Scientist: The target is laminin subunit alpha from Eumalacostraca, possibly a single domain of it: MCASGYHGKATKGTPYDCLICACPLPSKTNNFAESCDFLDDGQSIRCDCKEGYVGERCEHCAAGYYGQPEILGQRCQPCQCNENINPNDLDACDYITGHCLTCLNNTYGNACERCAPGYFGDAIALKNCEHHCLAYQHTWSQDI

The starting nanobody, numbered sequentially like the target, is: EVQLVESGGGLVQAGGSLRLSCVASGIFYKKSAYAWYRQPPGNERDWVATIRGDKAVYADSVKGRFTVSRDNAKNTLYLQMNSLEPEDTATYYCWDLNREIWGQGTLVTVSS

The predicted pose of the binder on its target:
Amino acid sequence: MCASGYHGKATKGTPYDCLICACPLPSKTNNFAESCDFLDDGQSIRCDCKEGYVGERCEHCAAGYYGQPEILGQRCQPCQCNENINPNDLDACDYITGHCLTCLNNTYGNACERCAPGYFGDAIALKNCEHHCLAYQHTWSQDI
Amino acid sequence: EVQLVESGGGLVQAGGSLRLSCVASGIFYKKSAYAWYRQPPGNERDWVATIRGDKAVYADSVKGRFTVSRDNAKNTLYLQMNSLEPEDTATYYCWDLNREIWGQGTLVTVSS
């Protein structure tokens, strides 16, 4: 029985009885599976992907993640959008750059870190981007 | 490479109307947000309107006169400008909020 992250049968006495799961690459750096198994044909593998990876060979990032896991040395990373995206939306961030694309709460920016033009407030901490200009409120306070 | 191209500007009499277009090359994400800005001669660029999905907000100076809309199938953003005033004279730019890119602008001149 091969170690975790490997597949094959350690009983044949060959130098390649246990091989790294190709999930997606046959490399320690680019194996993103918890485990893999041979399919019934004995030649195909099924990858049980780690969190953040999807696809039959863990070749894609899950929603809310970005990266190109099929490129040696690259991995999926969480999109950092200041909690201003729907993490289940596959289009929430750019799968290559991680730039946030579908910012919620009237925010925008590569990390949804700014109120959209025409909205005012604090996009990150208070999440109160509104079309009513907050600077106008100082005018009424001066009427005392 | 992504580009935004504005068109539809020109010379118009006060009280007239123009419709500006902004065509995006590449993918026009239907959930993306876009904005219109304008730069009057000798002045800084001013915000005009923002559209997010189907919801739009406007600067007070254009509210009720300008309407922004989008056609995702044609990768096109529109600005309908009515009841134009000489103060509306400016180069108009579209802005893709998500990619943070500007178009080259289209000049609108409103004569009195």
């Amino acid at each position: 029985m091969c170690a975790s992250g490997y597949h094959g049968k350690a009983t044949k006495g060959t130098p390649y009885d246990c091989l790294i799961c190709a999930c997606p690459l046959p490399s320690k750096t680019n194996n993103f599976a918890e485990s893999c198994d041979f399919l019934d044909d004995g030649q195909s593998i099924r990858c049980d992907c780690k969190e953040g990876y999807v696809g039959e060979r863990c070749e894609h990032c899950a929603a809310g993640y970005y990266g190109q896991p099929e490129i040696l040395g690259q991995r999926c990373q969480p999109c950092q959008c200041n909690e201003n995206i729907n993490p289940n939306d596959l289009d929430a961030c750019d799968y290559i750059t991680g730039h946030c694309l579908t910012c919620l709460n009237n925010t925008y920016g590569n990390a949804c870190e700014r109120c959209a033009p025409g909205y005012f407030g604090d996009a990150i901490a208070l999440k109160n981007c509104e079309h009513h200009c907050l600077a106008y409120q100082h005018t009424w306070s001066q009427d005392i | 490479e992504v580009q935004l191209v504005e068109s539809g500007g020109g010379l118009v009499q006060a009280g007239g109307s123009l419709r500006l277009s902004c065509v995006a090359s590449g993918i026009f994400y239907k959930k993306s947000a876009y904005a219109w800005y304008r730069q009057p001669p000798g002045n800084e660029r001013d915000w005009v309107a923002t559209i997010r999905g189907d919801k739009a907000v406007y600067a007070d100076s254009v509210k009720g006169r300008f309407t922004v809309s989008r056609d995702n199938a044609k990768n096109t953003l529109y600005l309908q400008m009515n009841s134009l005033e000489p103060e509306d004279t400016a180069t108009y730019y579209c802005w893709d909020l998500n990619r943070e890119i500007w178009g080259q602008g289209t000049l609108v001149t409103v004569s009195s």

All structures and binding changes here come from computational prediction rather than laboratory measurement.

What impact does the binder mutation E100->Q have on binding strength?

Colleague: Predicted binding strength decreases. E100, in CDR3, forms a salt bridge with target R114, whereas the mutant has no reliable pose. Glutamine is similar in size but neutral, so the missing charge is the likely cause. The starting design remains the template.

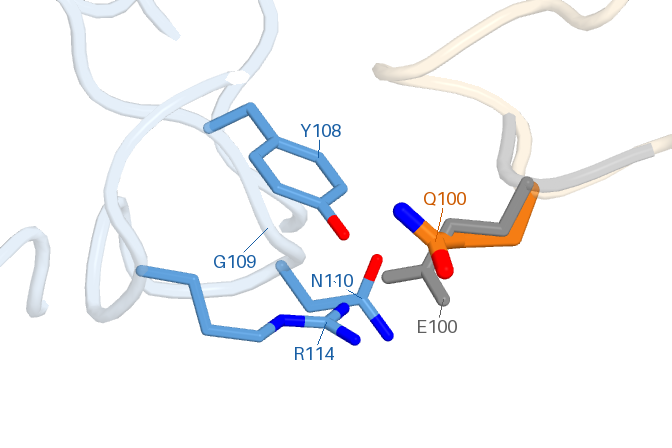
E100->Q laid onto the template's pose near target Y108 and R114, with the old side chain gray, the new one orange and target residues blue. In every panel, a dashed line is a polar contact in that particular model; a bond that most other predictions lack is treated as absent in the text.

Scientist: Would a mutant with K31->R and V57->F bind less well than the template?

Colleague: Yes, far less well, by prediction. K31 in CDR1 pairs with target D89 and rests against T102, while V57 in CDR2 lies on target Y119 and H131. The mutant cannot be placed with confidence. Arginine keeps the charge, so added bulk at either site may be responsible.

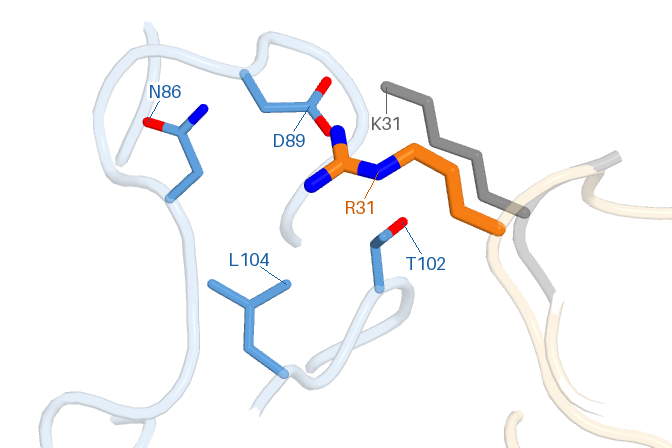
K31->R laid onto the template's pose beside target D89 and T102.

Scientist: In which direction do T50->I and Y58->S shift affinity?

Colleague: Sharply downward, according to the prediction. In CDR2, T50 hydrogen-bonds to the backbone of target P117, and Y58 only grazes target H131. The mutant's pose is uncertain. Isoleucine has no hydroxyl to make that bond, a plausible cause, though losing the tyrosine ring could also contribute.

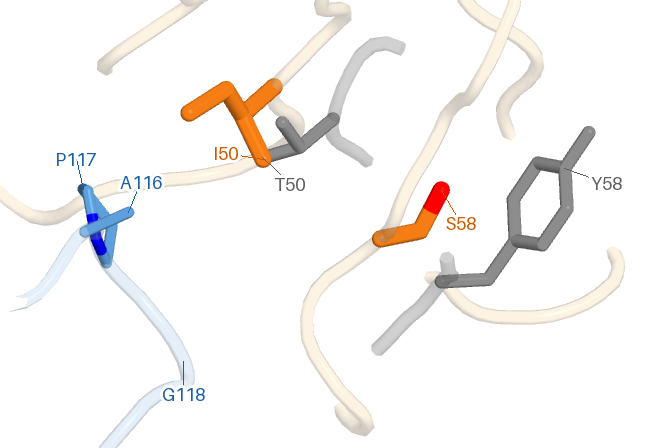
T50->I and Y58->S, with target A116, P117 and G118.

Scientist: Consider S32->Q with N98->R. Do they raise, lower or preserve binding?

Colleague: They are expected to lower it. S32 in CDR1 has no consistent contact, while N98 in CDR3 sits against target L101 and hydrogen-bonds to its backbone. No convincing pose emerges for the mutant. A long, charged arginine may suit that leucine poorly, but the two effects cannot be separated.

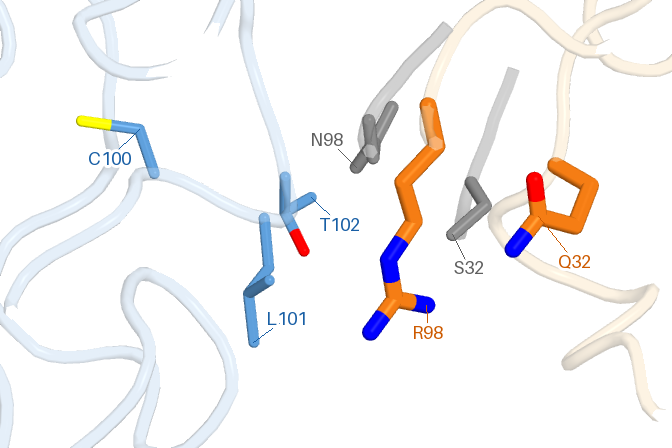
N98->R and S32->Q near target C100, L101 and T102.

Scientist: How does S32->M affect recognition of the target?

Colleague: Predicted recognition suffers. Serine has no steady contact to lose, yet methionine leaves the pose unresolved, so the contacts don't explain this. Perhaps CDR1 needs a small residue here to hold its shape.

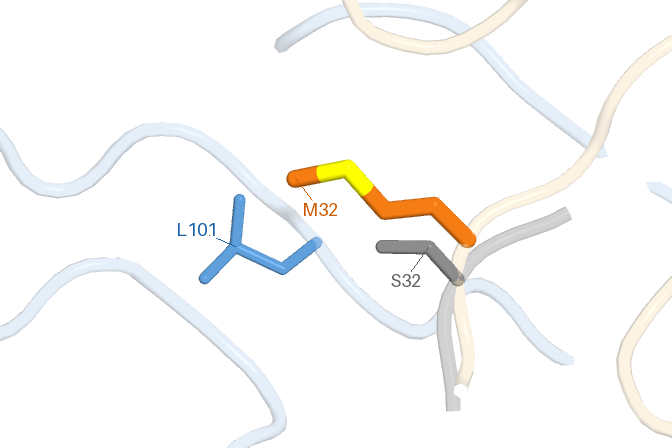
S32->M near target L101.

Scientist: What do T50->V and L97->P do to binding strength?

Colleague: Computed binding strength falls steeply, and no dependable pose remains. Valine mimics threonine's shape but cannot make its hydrogen bond to target P117. L97, in CDR3, nestles against target Y108, A116 and P117, and proline would shorten that reach and constrain the loop. Either mutation could account for the drop.

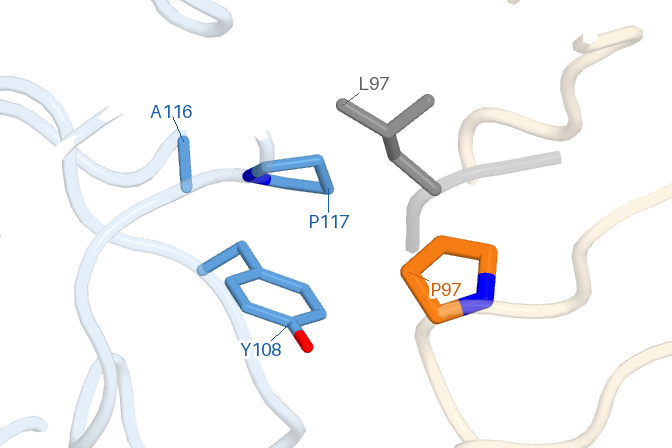
L97->P beside target Y108, A116 and P117.

Scientist: Would K31->N with R52->F bind less well than the template?

Colleague: No, it is predicted to bind better. N31 gives up the salt bridge to target D89 but still touches T102. In CDR2, R52 hydrogen-bonds to the backbone of target C103 and T107; F52 loses those bonds, keeps the contacts with N106 and Y119, and adds A116. Binder Y29 also settles against target D91 and L101. Nonpolar packing may outweigh the lost polar bonds, although neither mutation can claim the gain alone. This mutant becomes the template.

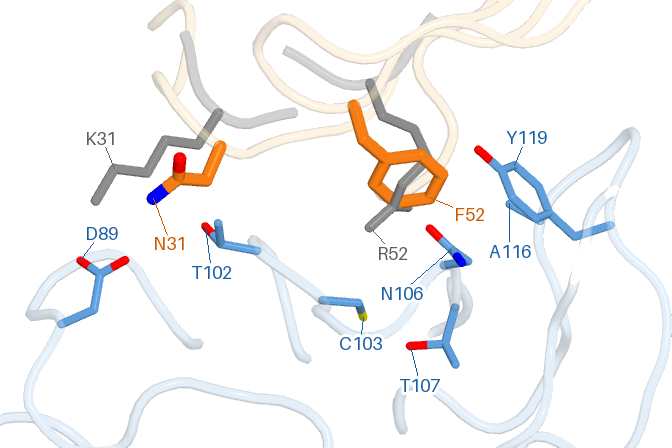
R52->F and K31->N, with target D89, T102, N106, A116 and Y119.

Scientist: On this template, which way does E100->Q move affinity?

Colleague: Downward; predicted affinity drops a long way. Here E100 only brushes target Y108 and R114, yet the glutamine mutant again lacks a trustworthy pose. Such light contacts don't explain so large a loss, but attraction to R114 can act at a distance, and both templates favor the acid.

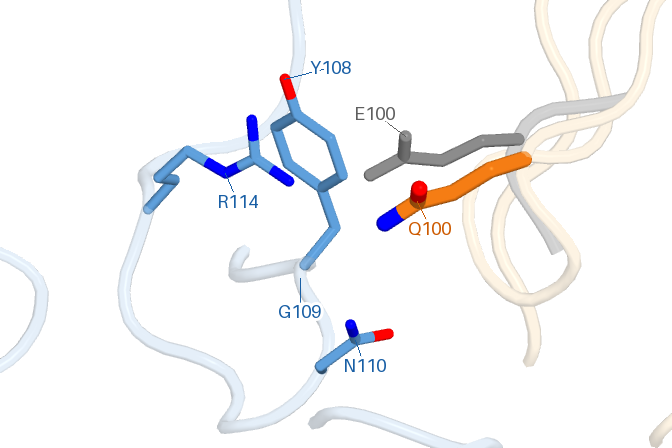
E100->Q laid onto the template's pose near target Y108, N110 and R114.

Scientist: Take S32->H and N98->M. Is binding raised, lowered or preserved?

Colleague: It is greatly lowered in the prediction. In this template S32 skims target L101 and T102, and N98 leans on L101 while hydrogen-bonding to the backbone of target C100. The mutant's placement is unclear. Both replacements are larger, so crowding around L101 is possible.

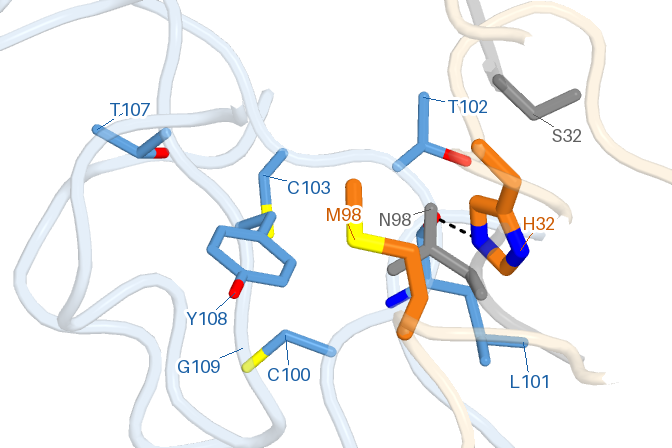
N98->M and S32->H near target C100, L101, T102 and Y108.

Scientist: Can you help me understand how N31->D and S32->N affect recognition?

Colleague: Modelled recognition suffers badly. The template's N31 rests on target T102, with S32 at the edge of L101 and T102, but the mutant finds no clear pose. Aspartate might be repelled by target D89, and asparagine again enlarges position 32. Either could be responsible.

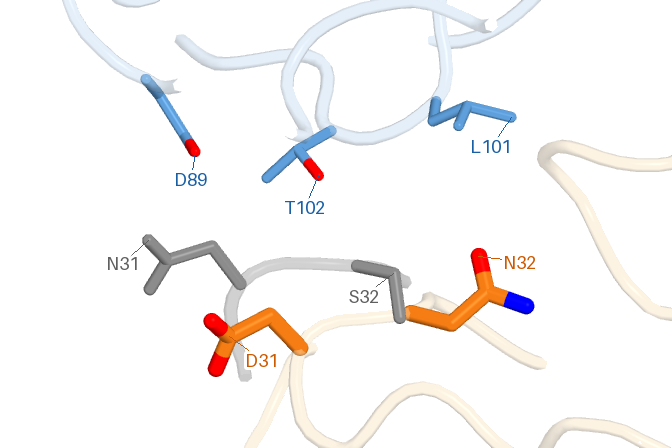
N31->D and S32->N near target D89, L101 and T102.

Scientist: What is the impact of N98->A on binding strength?

Colleague: Predicted binding strength increases. Alanine loses the hydrogen bond to target C100 but stays against L101, so that bond appears dispensable. A small nonpolar side chain probably fits beside the leucine more easily, consistent with the poorer mutants carrying arginine or methionine here. A98 joins the template.

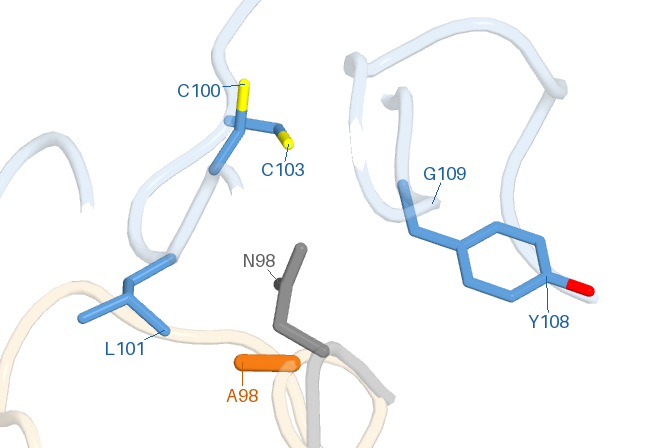
N98->A beside target C100, L101 and Y108.

Scientist: Would the mutant with Y29->S and K55->S bind less well?

Colleague: Yes, it is expected to bind much less well. Y29 in CDR1 lies against target L101, while K55 in CDR2 makes only glancing contact with target N106 and Y119. With two serines, no pose is credible. Losing the aromatic surface seems the likelier cause, though the lysine may matter too.

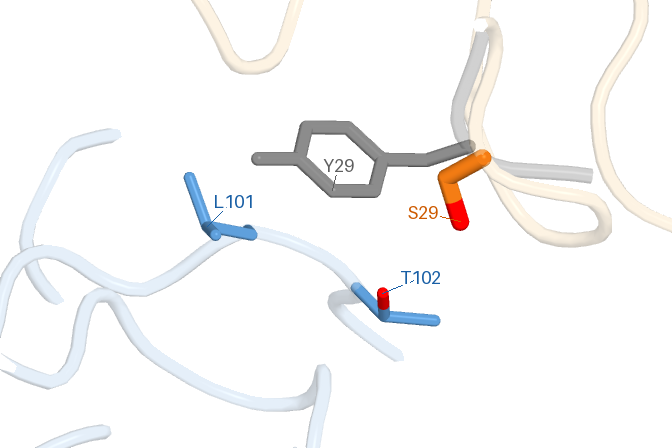
Y29->S laid onto the template's pose near target L101 and T102.

Scientist: Which way do F52->I and R99->Y shift affinity?

Colleague: Upward; computed affinity rises. I52 keeps the contacts with target N106 and Y119 but lets go of A116. In CDR3, R99 has no lasting contact, whereas Y99 reaches target L101. Binder E100 also comes to rest on target Y108, while binder Y58 loses a backbone hydrogen bond to target H131. Covering the leucine with a ring plausibly helps, but neither mutation is tested alone. Both pass into the template.

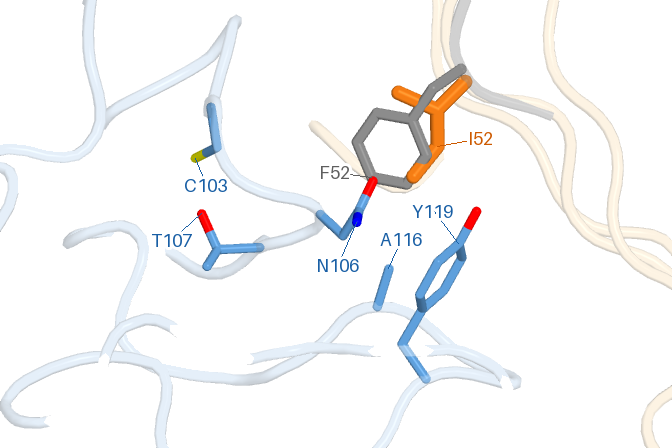
F52->I with target N106, A116 and Y119.

Scientist: Consider L97->Y with Y99->H. Do they raise, lower or preserve binding?

Colleague: They lower predicted binding severely. L97 fits against target Y108, A116 and P117, and Y99 covers target L101; the mutant has no well-defined pose. Tyrosine may be too large for the leucine's place, while histidine offers L101 a smaller, more polar ring.

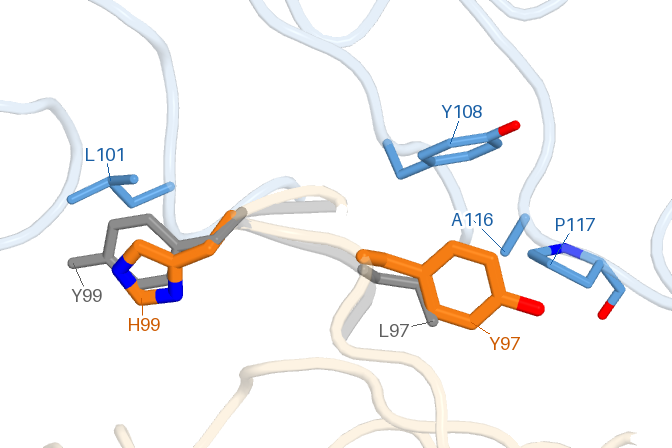
L97->Y and Y99->H laid onto the template's pose near target L101, Y108, A116 and P117.

Scientist: What does W95->G do to recognition?

Colleague: Recognition is predicted to suffer. W95 in CDR3 presses against target Y108 and P117, whereas glycine makes no stable contact. The binder's framework W47 also loses touch with target H131. The broad indole ring probably both covers the target's two rings and steadies the surrounding interface.

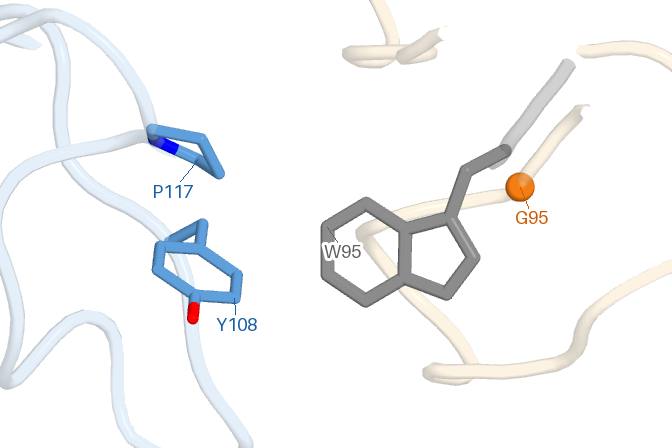
W95->G beside target Y108 and P117.

Scientist: And how does Y58->M affect binding strength?

Colleague: Predicted binding strength is essentially unaffected. Tyrosine and methionine both make only marginal contact with target H131, suggesting that this position has little need for a ring. The template stays as it is.

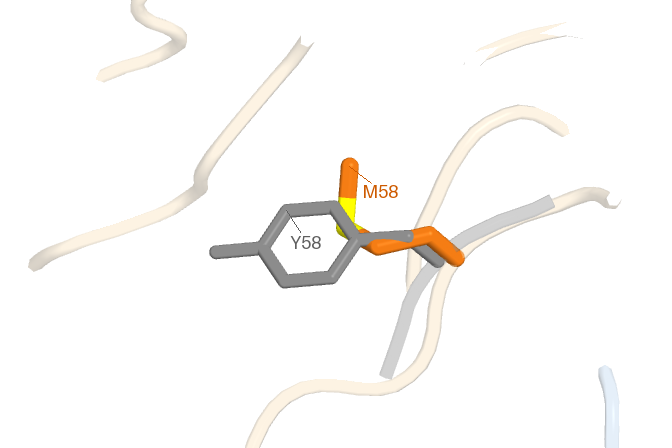
Y58->M, with no target residue close enough to be drawn.

Scientist: Which design comes out best overall?

Colleague: The one carrying K31->N, R52->I, N98->A and R99->Y. It is predicted to bind far better than the start, although its modelled interface is only moderately confident. Its sequence is: EVQLVESGGGLVQAGGSLRLSCVASGIFYKNSAYAWYRQPPGNERDWVATIIGDKAVYADSVKGRFTVSRDNAKNTLYLQMNSLEPEDTATYYCWDLAYEIWGQGTLVTVSS

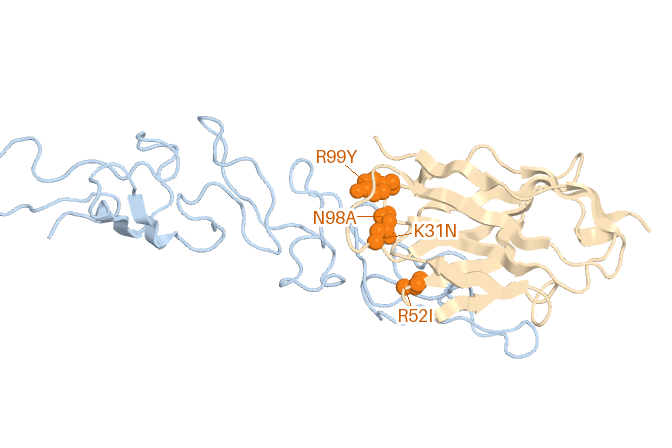
The whole final complex, with the target pale blue, the binder pale orange and side chains that differ from the start as orange spheres.

Scientist: So what does this target want from a binder?

Colleague: The predictions favor mostly nonpolar and aromatic cover for its loops. Target P117 is central, surrounded by binder Y37, W47, W95 and L97, with the last two also meeting target Y108. Binder T50 hydrogen-bonds to the P117 backbone, so a hydroxyl looks worth keeping there. Target L101 is best served by a small residue at binder position 98 and probably a tyrosine at 99. Binder I52 and V57 provide compact hydrophobic contacts with target Y119, and binder Y29 rests on target D91. The clearest charge preference is an acid at binder position 100, facing target R114.

The predictions argue against neutralizing E100, stripping away W95 or enlarging S32. More tentatively, since these come only in pairs, they disfavor long side chains at 98, proline or tyrosine at 97, nonpolar replacements at 50, phenylalanine at 57, serine at 29 and an acid at 31.